# Fitting a Helical Minibinder to a GTA-gp10 Family Protein

A glycine, offering no side chain at all, lay on one helix of the binding site, among hydrophobic residues and proline-bearing loops. The site belonged to a GTA-gp10 family protein from Rhizobium leguminosarum, and its partner was a 65-residue minibinder. All structures and binding changes described here were computed, and none was measured.

Target: MGNVHRGEVSLVAGDNIHVIRFTMNSICQLEDCLGKPVTEIAALLQNPSSFRMGMARAILWAGLLDKNPEVTLETAGDIATDVGIPACMNAIGKAFSLAFPSESEQKEVEKRPQKAATD

Starting binder: SSALEKALEKAREKLKGDEKAIEKAERKFEKLSEYYEREGYSEEEQEELFNFAFDFMYFQYRMNN

Predicted structure:
Amino acid sequence: MGNVHRGEVSLVAGDNIHVIRFTMNSICQLEDCLGKPVTEIAALLQNPSSFRMGMARAILWAGLLDKNPEVTLETAGDIATDVGIPACMNAIGKAFSLAFPSESEQKEVEKRPQKAATD
Amino acid sequence: SSALEKALEKAREKLKGDEKAIEKAERKFEKLSEYYEREGYSEEEQEELFNFAFDFMYFQYRMNN
């Protein structure tokens, strides 16, 4: 099960559970894969006319690398197919938000001794 | 749709105080709603896709402000 305090989000595909998490290393690998900085990638993902399934697959692939260093783009695509695109995109968005918390979110995490994990 | 209304409410709350950003988000989400309806996504699927769209819109907003 993914731990949101570590920036982990779980993605369920039938009987399988996949954990995704974005780190500096996986974001760099994503940028290298797509040839674009992460801020440009974020802008393209918000616009249906520029959105491509290959981008969605690459982002899922990068999220899977933390727990699955050998994962391929093809395997990420198969996972997305099994889960369904809307659920995958939802999980990707959550994991991305957890990797780039706002200043106020950062201060709340540092202040608390993990009590928020119960809810 | 109900999914669109929920997405607009979240955007207005999170962007409270920045009318330009709210207006931009509203236009973007209305266009997304038309696209999702045309593609035949269910309300639940649209909620998931709007969550994704909001998360990246908000990431970009924070990087620019």

The binder's third helix made most of the initial contacts. Its Phe52, Phe56 and Phe59 covered a nonpolar stretch including target Leu45, Met89 and Phe96, while its second helix reached target Pro48. Each mutant was made from the running best, initially this design.

## L32M/E45M/D55V

By the model's reckoning, the L32M/E45M/D55V mutant was a weaker binder than the starting design. The methionines kept their predecessors' contacts with target Pro48 and Pro86. Binder Val55 reached target Phe96 but could not replace the aspartate's hydrogen bond to the target Lys94 backbone, a possible cost.

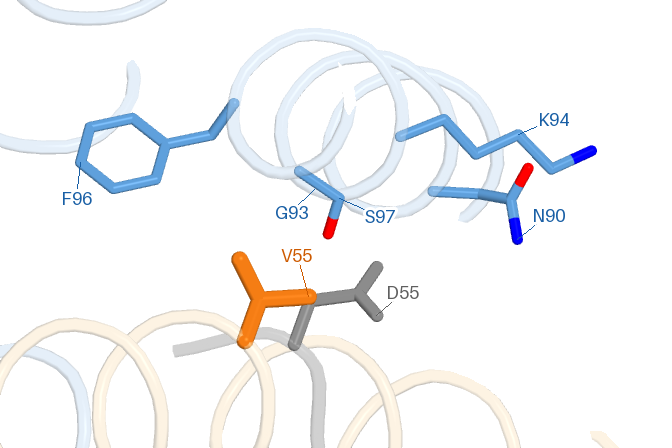
D55V near target Gly93, Lys94 and Phe96, with the old side chain gray, the new one orange and target residues blue. The close-ups each come from a single predicted structure, whose polar contacts are dashed; the description keeps to bonds found in a majority of the models.

## F52L/F56L

After F52L/F56L, the binder was predicted to hold the target far more loosely, and no reliable complex emerged. Binder Phe52 had covered target Leu45 and Met89, and binder Phe56 had reached target Ile92 and Phe96. Leucine preserved hydrophobicity with less surface, but the two mutations could not be judged separately.

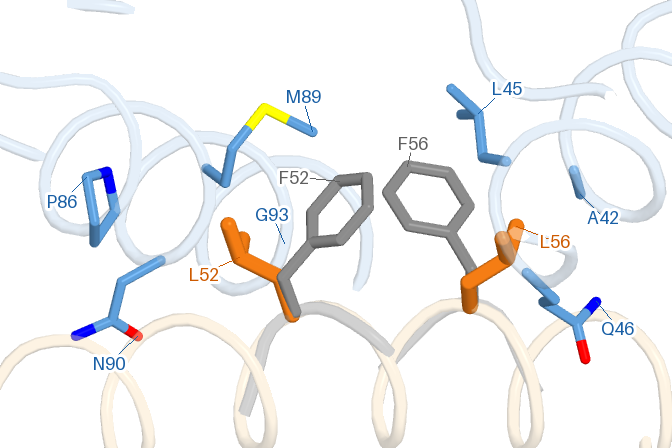
F52L/F56L, overlaid on the earlier pose, near target Ala42, Leu45 and Met89.

## L32M/D55Y/F59I

With L32M/D55Y/F59I, predicted binding was greatly diminished, leaving the binder's placement uncertain. Binder Phe59 had lain against target Val38, Phe96 and Phe100, aromatic company perhaps ill suited to a branched isoleucine. Tyrosine also added bulk opposite target Gly93.

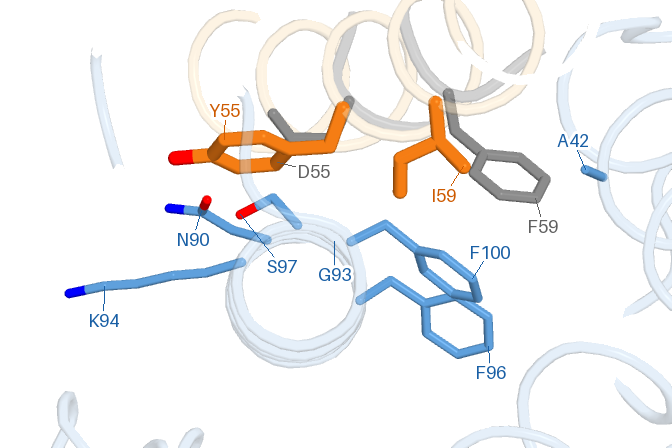
D55Y/F59I near target Gly93, Phe96 and Phe100.

## L49E/D55T/F56Y

Upon L49E/D55T/F56Y, the complex was predicted to form far less readily, with no dependable arrangement. A charge replaced the leucine facing target Pro86 and Met89, and a hydroxyl was added to the ring facing target Phe96. Burying either could be costly, as could losing binder Asp55.

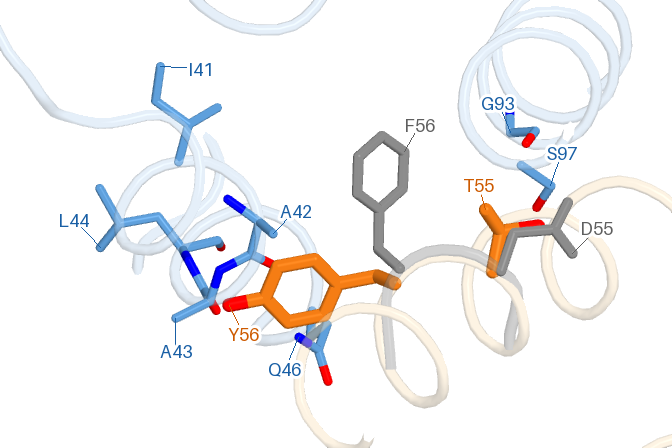
D55T/F56Y, overlaid on the earlier pose, near target Ala42, Gln46 and Gly93.

## E34A/E48Q/F50L

Relative to the running best, E34A/E48Q/F50L strengthened the predicted association, and all three mutations were carried forward. Binder positions 34 and 50 made no lasting target contact, while neutral Gln48 stayed against target Pro86, Ala87 and Asn90. Binder Lys14 gained a salt bridge to target Glu105, and binder Asn51 a hydrogen bond to target Asn90. The benefit may therefore have been indirect.

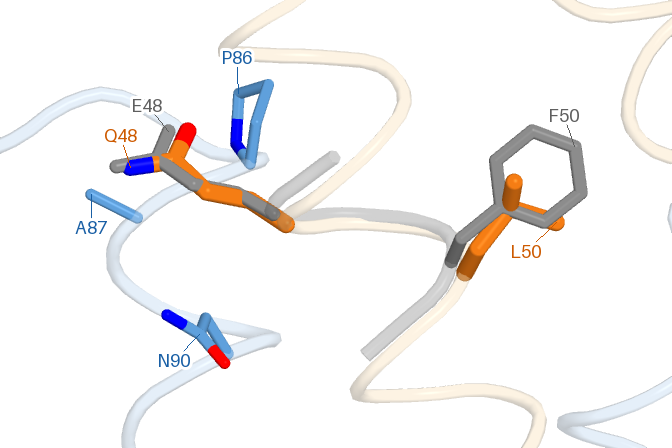
E48Q/F50L with target Pro86, Ala87 and Asn90.

## F52L/A53T/M57F

The F52L/A53T/M57F mutant was computed to be a far weaker binder and could not be placed with confidence. Binder Ala53 and Met57 had only grazed target Gln46. A second setback involving F52L suggested that target Leu45 and Met89 needed a broad ring, although crowding by the other mutations remained possible.

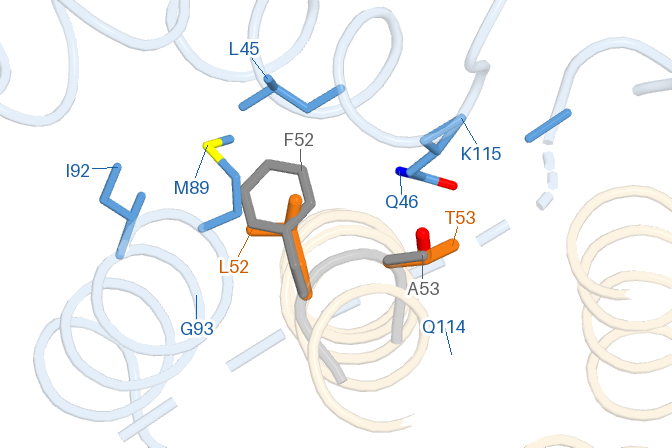
F52L/A53T near target Leu45, Gln46 and Met89.

## L32F/L49M

After L32F/L49M, the modelled binder held the target more tightly, and this mutant became the running best. Where leucine had met only target Pro48, binder Phe32 also reached target Gln46, Asn47 and Phe51. Flat rings stack well against proline, and the wider coverage plausibly helped. Binder Met49 retained the contacts with target Pro86 and Met89.

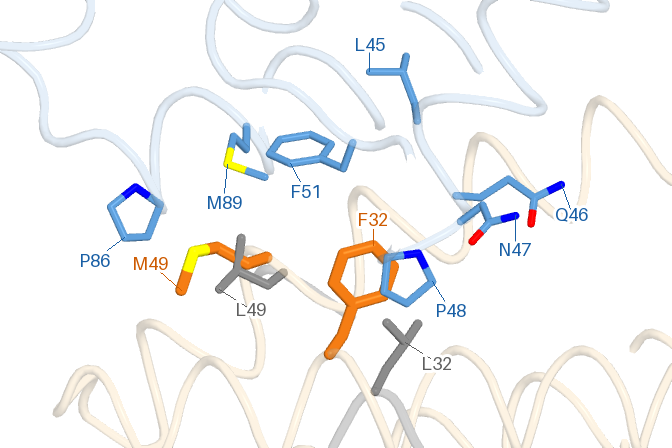
L32F/L49M near target Pro48, Phe51, Pro86 and Met89.

## F52V/F56L/Q60T

F52V/F56L/Q60T greatly diminished predicted binding and yielded no trustworthy structure. Binder Phe52 had by then spanned target Leu45, Phe51, Met89 and Ile92, probably too much for valine to cover. The other two mutations also shortened interface side chains, so the cause was not isolated.

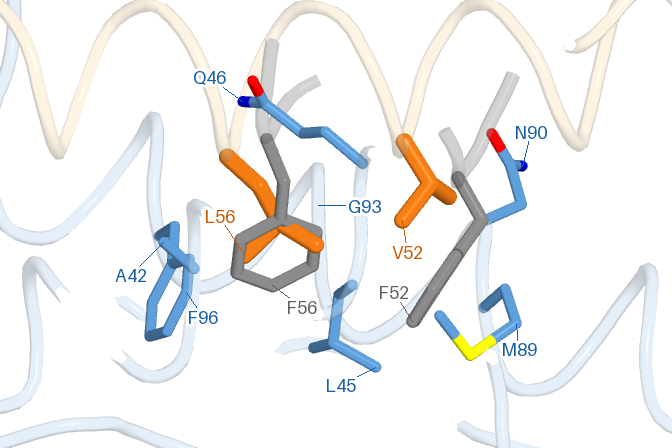
F52V/F56L near target Leu45, Met89 and Phe96.

## K14A/E45R/F59L

Upon K14A/E45R/F59L, the modelled complex formed far less readily, and its geometry was unresolved. The binder lost a lysine near target Glu105, reversed a charge beside target Pro86 and again gave up its ring against target Phe96 and Phe100. The parallel with F59I hinted that aliphatic residues served poorly there.

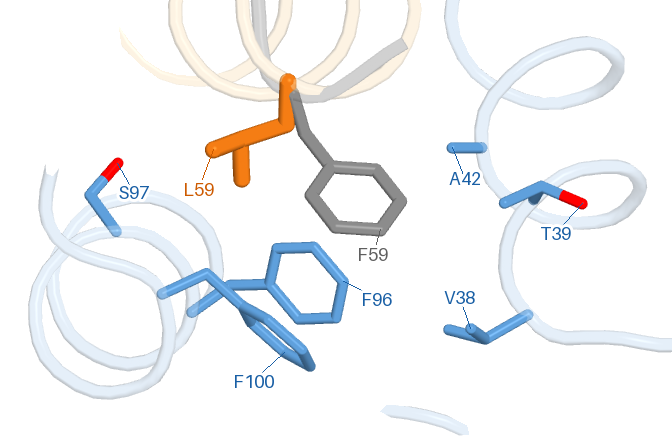
F59L, overlaid on the earlier pose, near target Val38, Phe96 and Phe100.

## M49W/D55L/F56V

M49W/D55L/F56V sharply weakened the predicted association, and the binder shifted. Its Trp49 reached target Phe51 but left Pro86, and its Val56 fell short of target Ile92 and Phe96. Binder Leu55 forfeited hydrogen bonds to target Ser97 and the Lys94 backbone. Each loss could have contributed.

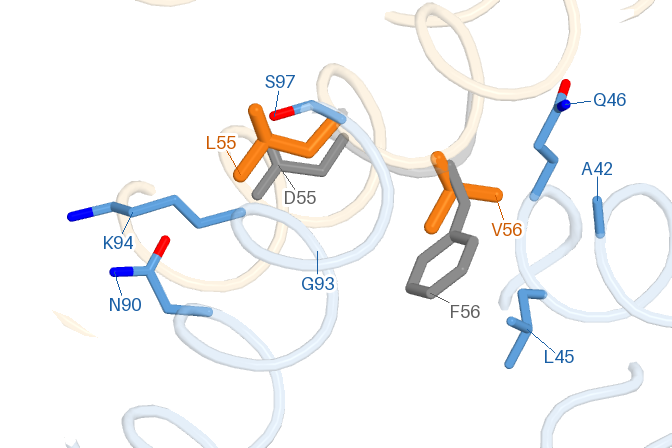
D55L/F56V near target Leu45, Lys94 and Ser97.

## F32Y/F56L/Q60W

By the model's reckoning, the F32Y/F56L/Q60W mutant was a stronger binder, and it became the running best. Binder Tyr32 stayed along target Gln46, Asn47 and Pro48, with binder Tyr35 and Tyr36 now also against that proline. Binder Leu56 still reached target Ala42, Leu45 and Phe96, showing that a ring was dispensable at this position. Binder Trp60 lay against target Thr39, where glutamine had met Ala43. The added aromatic contacts may have outweighed the smaller reach of leucine.

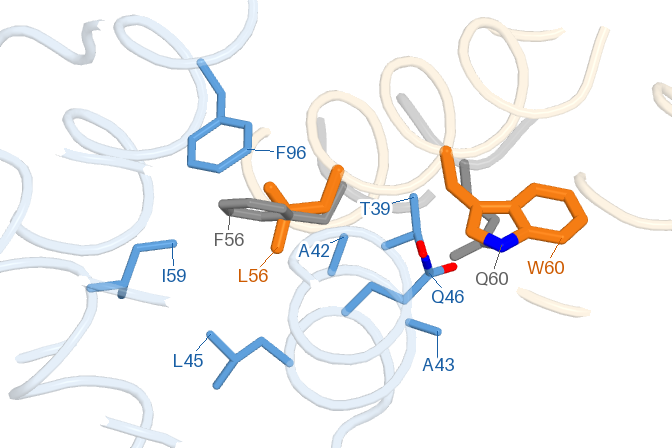
F56L/Q60W near target Thr39, Ala42, Leu45 and Phe96.

## A53I/W60K/R62K

After A53I/W60K/R62K, the binder's predicted hold was far looser. Its Ile53 still touched target Gln46, but its Lys60 found no stable partner in place of target Thr39. Arginine had hydrogen-bonded to the backbone of target Phe100 and Pro101, whereas binder Lys62 reached only the former. Either lysine might explain the decline.

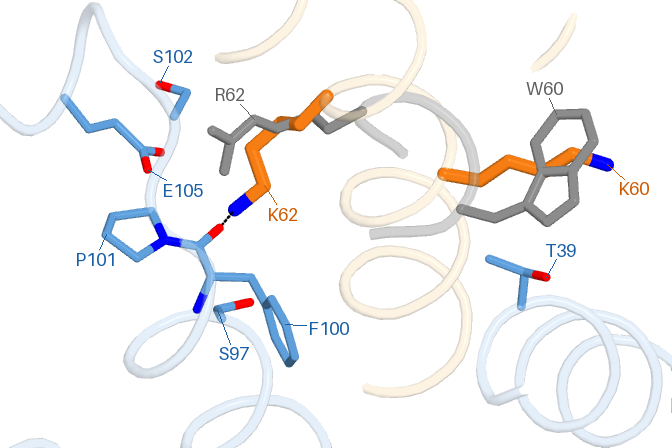
W60K/R62K near target Thr39, Phe100 and Pro101.

## Y32F/E43D/L56I

With Y32F/E43D/L56I, predicted binding was greatly diminished. Binder Phe32 lost target Asn47, and binder Tyr35 and Tyr36 left target Pro48, suggesting a less snug fit against that loop. Binder Ile56 kept leucine's partners, and position 43 stayed clear of the target.

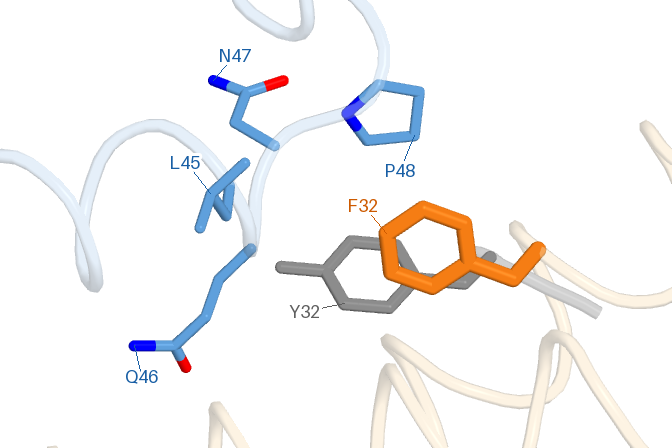
Y32F beside target Gln46, Asn47 and Pro48.

## Y35M/L56I

Upon Y35M/L56I, the complex was expected to form less readily. Binder Met35 failed to replace tyrosine against target Pro48, and binder Tyr36 also withdrew. Binder Ile56 again kept the same partners, but branching near the backbone may have altered the helix's seating, since binder Phe59 lost target Thr39.

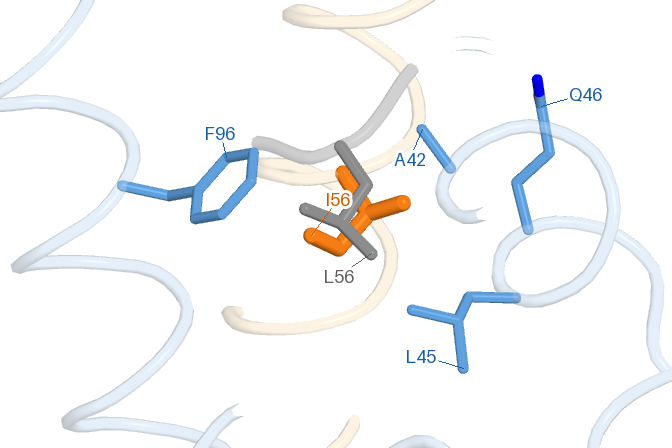
L56I near target Ala42, Leu45 and Phe96.

## Y41F/A53V/F59Y

Relative to the running best, Y41F/A53V/F59Y weakened the predicted association. All three residues kept their partners, so the contacts did not explain the result. One possibility was that binder Tyr59 brought a hydroxyl into the nonpolar surroundings of target Val38, Phe96 and Phe100.

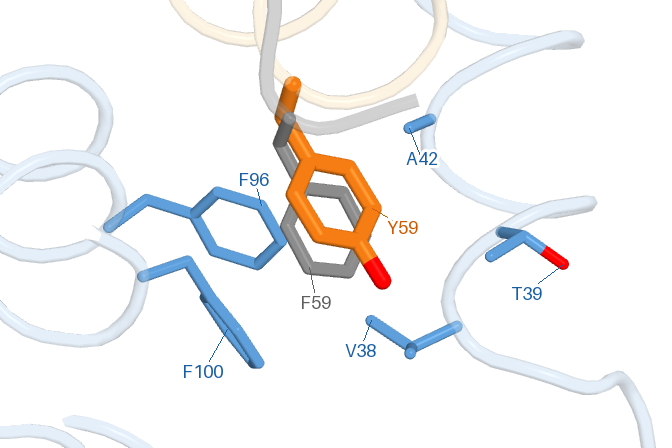
F59Y among target Val38, Phe96 and Phe100.

## Y32F/R62K

The Y32F/R62K mutant was modelled as a far weaker binder. Binder Phe32 retained tyrosine's partners, but binder Tyr36 left target Pro48. Binder Lys62 again missed the target Pro101 backbone, suggesting that arginine's forked guanidinium group bridged this loop better than a single amine.

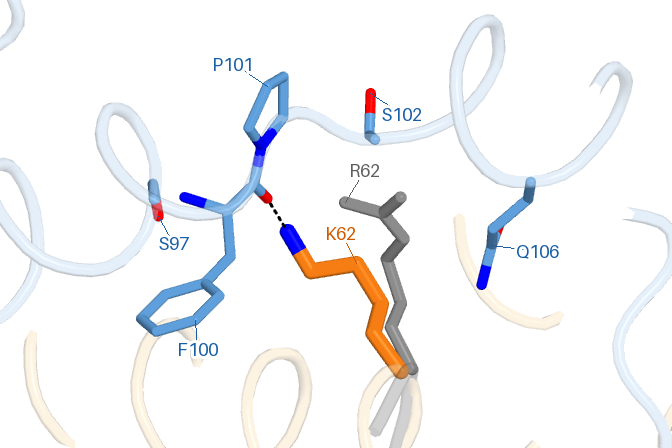
R62K near target Phe100, Pro101 and Ser102, with the old binder overlaid on the new pose.

## Y36F/L56V/W60Q

After Y36F/L56V/W60Q, the binder was predicted to grip far more loosely. Its Phe36 slipped off target Pro48, its Val56 could not reach target Phe96, and its Gln60 only brushed the helix bearing target Thr39. A new hydrogen bond from binder Tyr32 to the target Gln46 backbone apparently did not compensate.

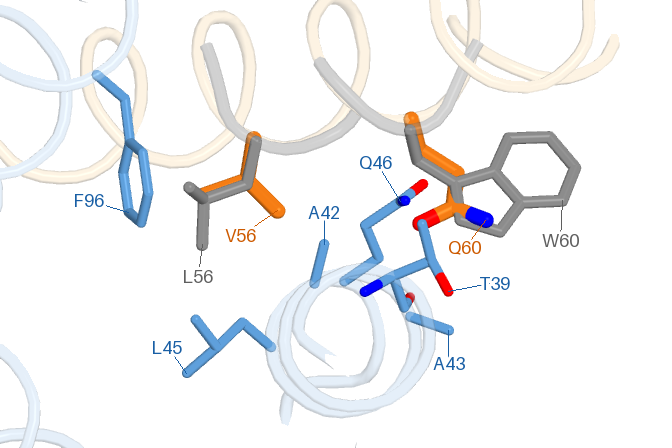
L56V/W60Q near target Thr39, Leu45 and Phe96.

## Y32F/W60K

Y32F/W60K greatly diminished computed binding. Binder Phe32 lost target Asn47, and binder Lys60 met target Ala43 instead of Thr39. As in every Y32F mutant, binder Tyr36 left target Pro48. The hydroxyl at position 32 may thus have helped organize this edge, though it was never tested alone.

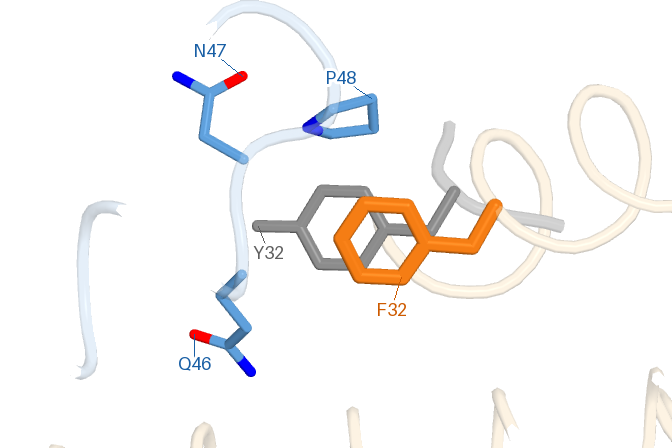
Y32F against target Gln46, Asn47 and Pro48.

## Q48N/F52Y/M63I

Upon Q48N/F52Y/M63I, the modelled complex formed far less readily. Binder Asn48 gained a hydrogen bond to target Asn90 while binder Asn51 lost its own, and binder Ile63 stayed against target Thr39. Binder Tyr52 bonded to the target Leu45 backbone but lost target Ile92, so its hydroxyl may have disturbed the hydrophobic fit.

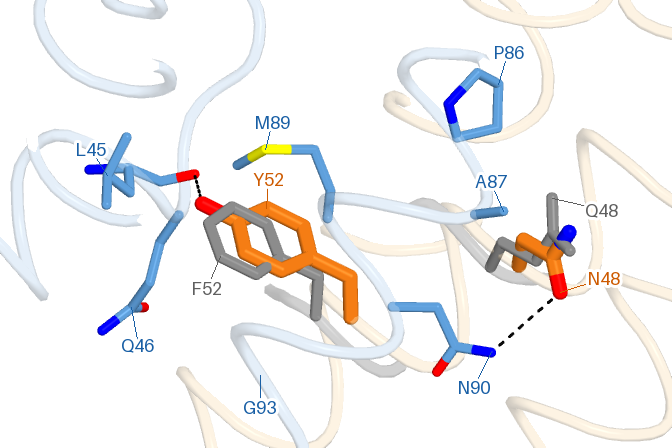
Q48N/F52Y near target Leu45, Met89 and Asn90.

## What the target asked of a binder

The best design was the F32Y/F56L/Q60W mutant, which differed from the start by L32Y/E34A/E48Q/L49M/F50L/F56L/Q60W. It was predicted to bind far better than the starting design, with a confidently modelled interface.

Final binder: SSALEKALEKAREKLKGDEKAIEKAERKFEKYSAYYEREGYSEEEQEQMLNFAFDLMYFWYRMNN

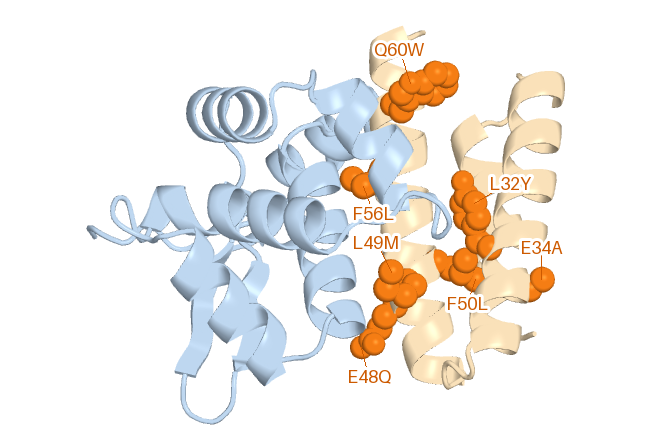
The whole final complex, with the target pale blue, the binder pale orange and side chains that differ from the start as orange spheres.

Because mutations always came in groups, preferences at single positions remained inferences. The predictions favored a hydrophobic face on the binder's third helix: Phe52 against target Leu45, Met89 and Ile92, Phe59 against target Phe96 and Phe100, and Leu56 between them. Binder Met49 and Trp60 extended this face toward target Pro86 and Thr39.

Around it, the predictions favored binder Tyr32, Tyr35 and Tyr36 gathered at target Pro48, and neutral Gln48 beside target Asn90. They also favored keeping binder Asp55 and Arg62, which hydrogen-bonded to the target backbone.

The choices to avoid, by the same predictions, were aliphatic residues or tyrosine at binder positions 52 and 59, valine or isoleucine at 56, nonpolar residues at 55, and lysine at 60 or 62.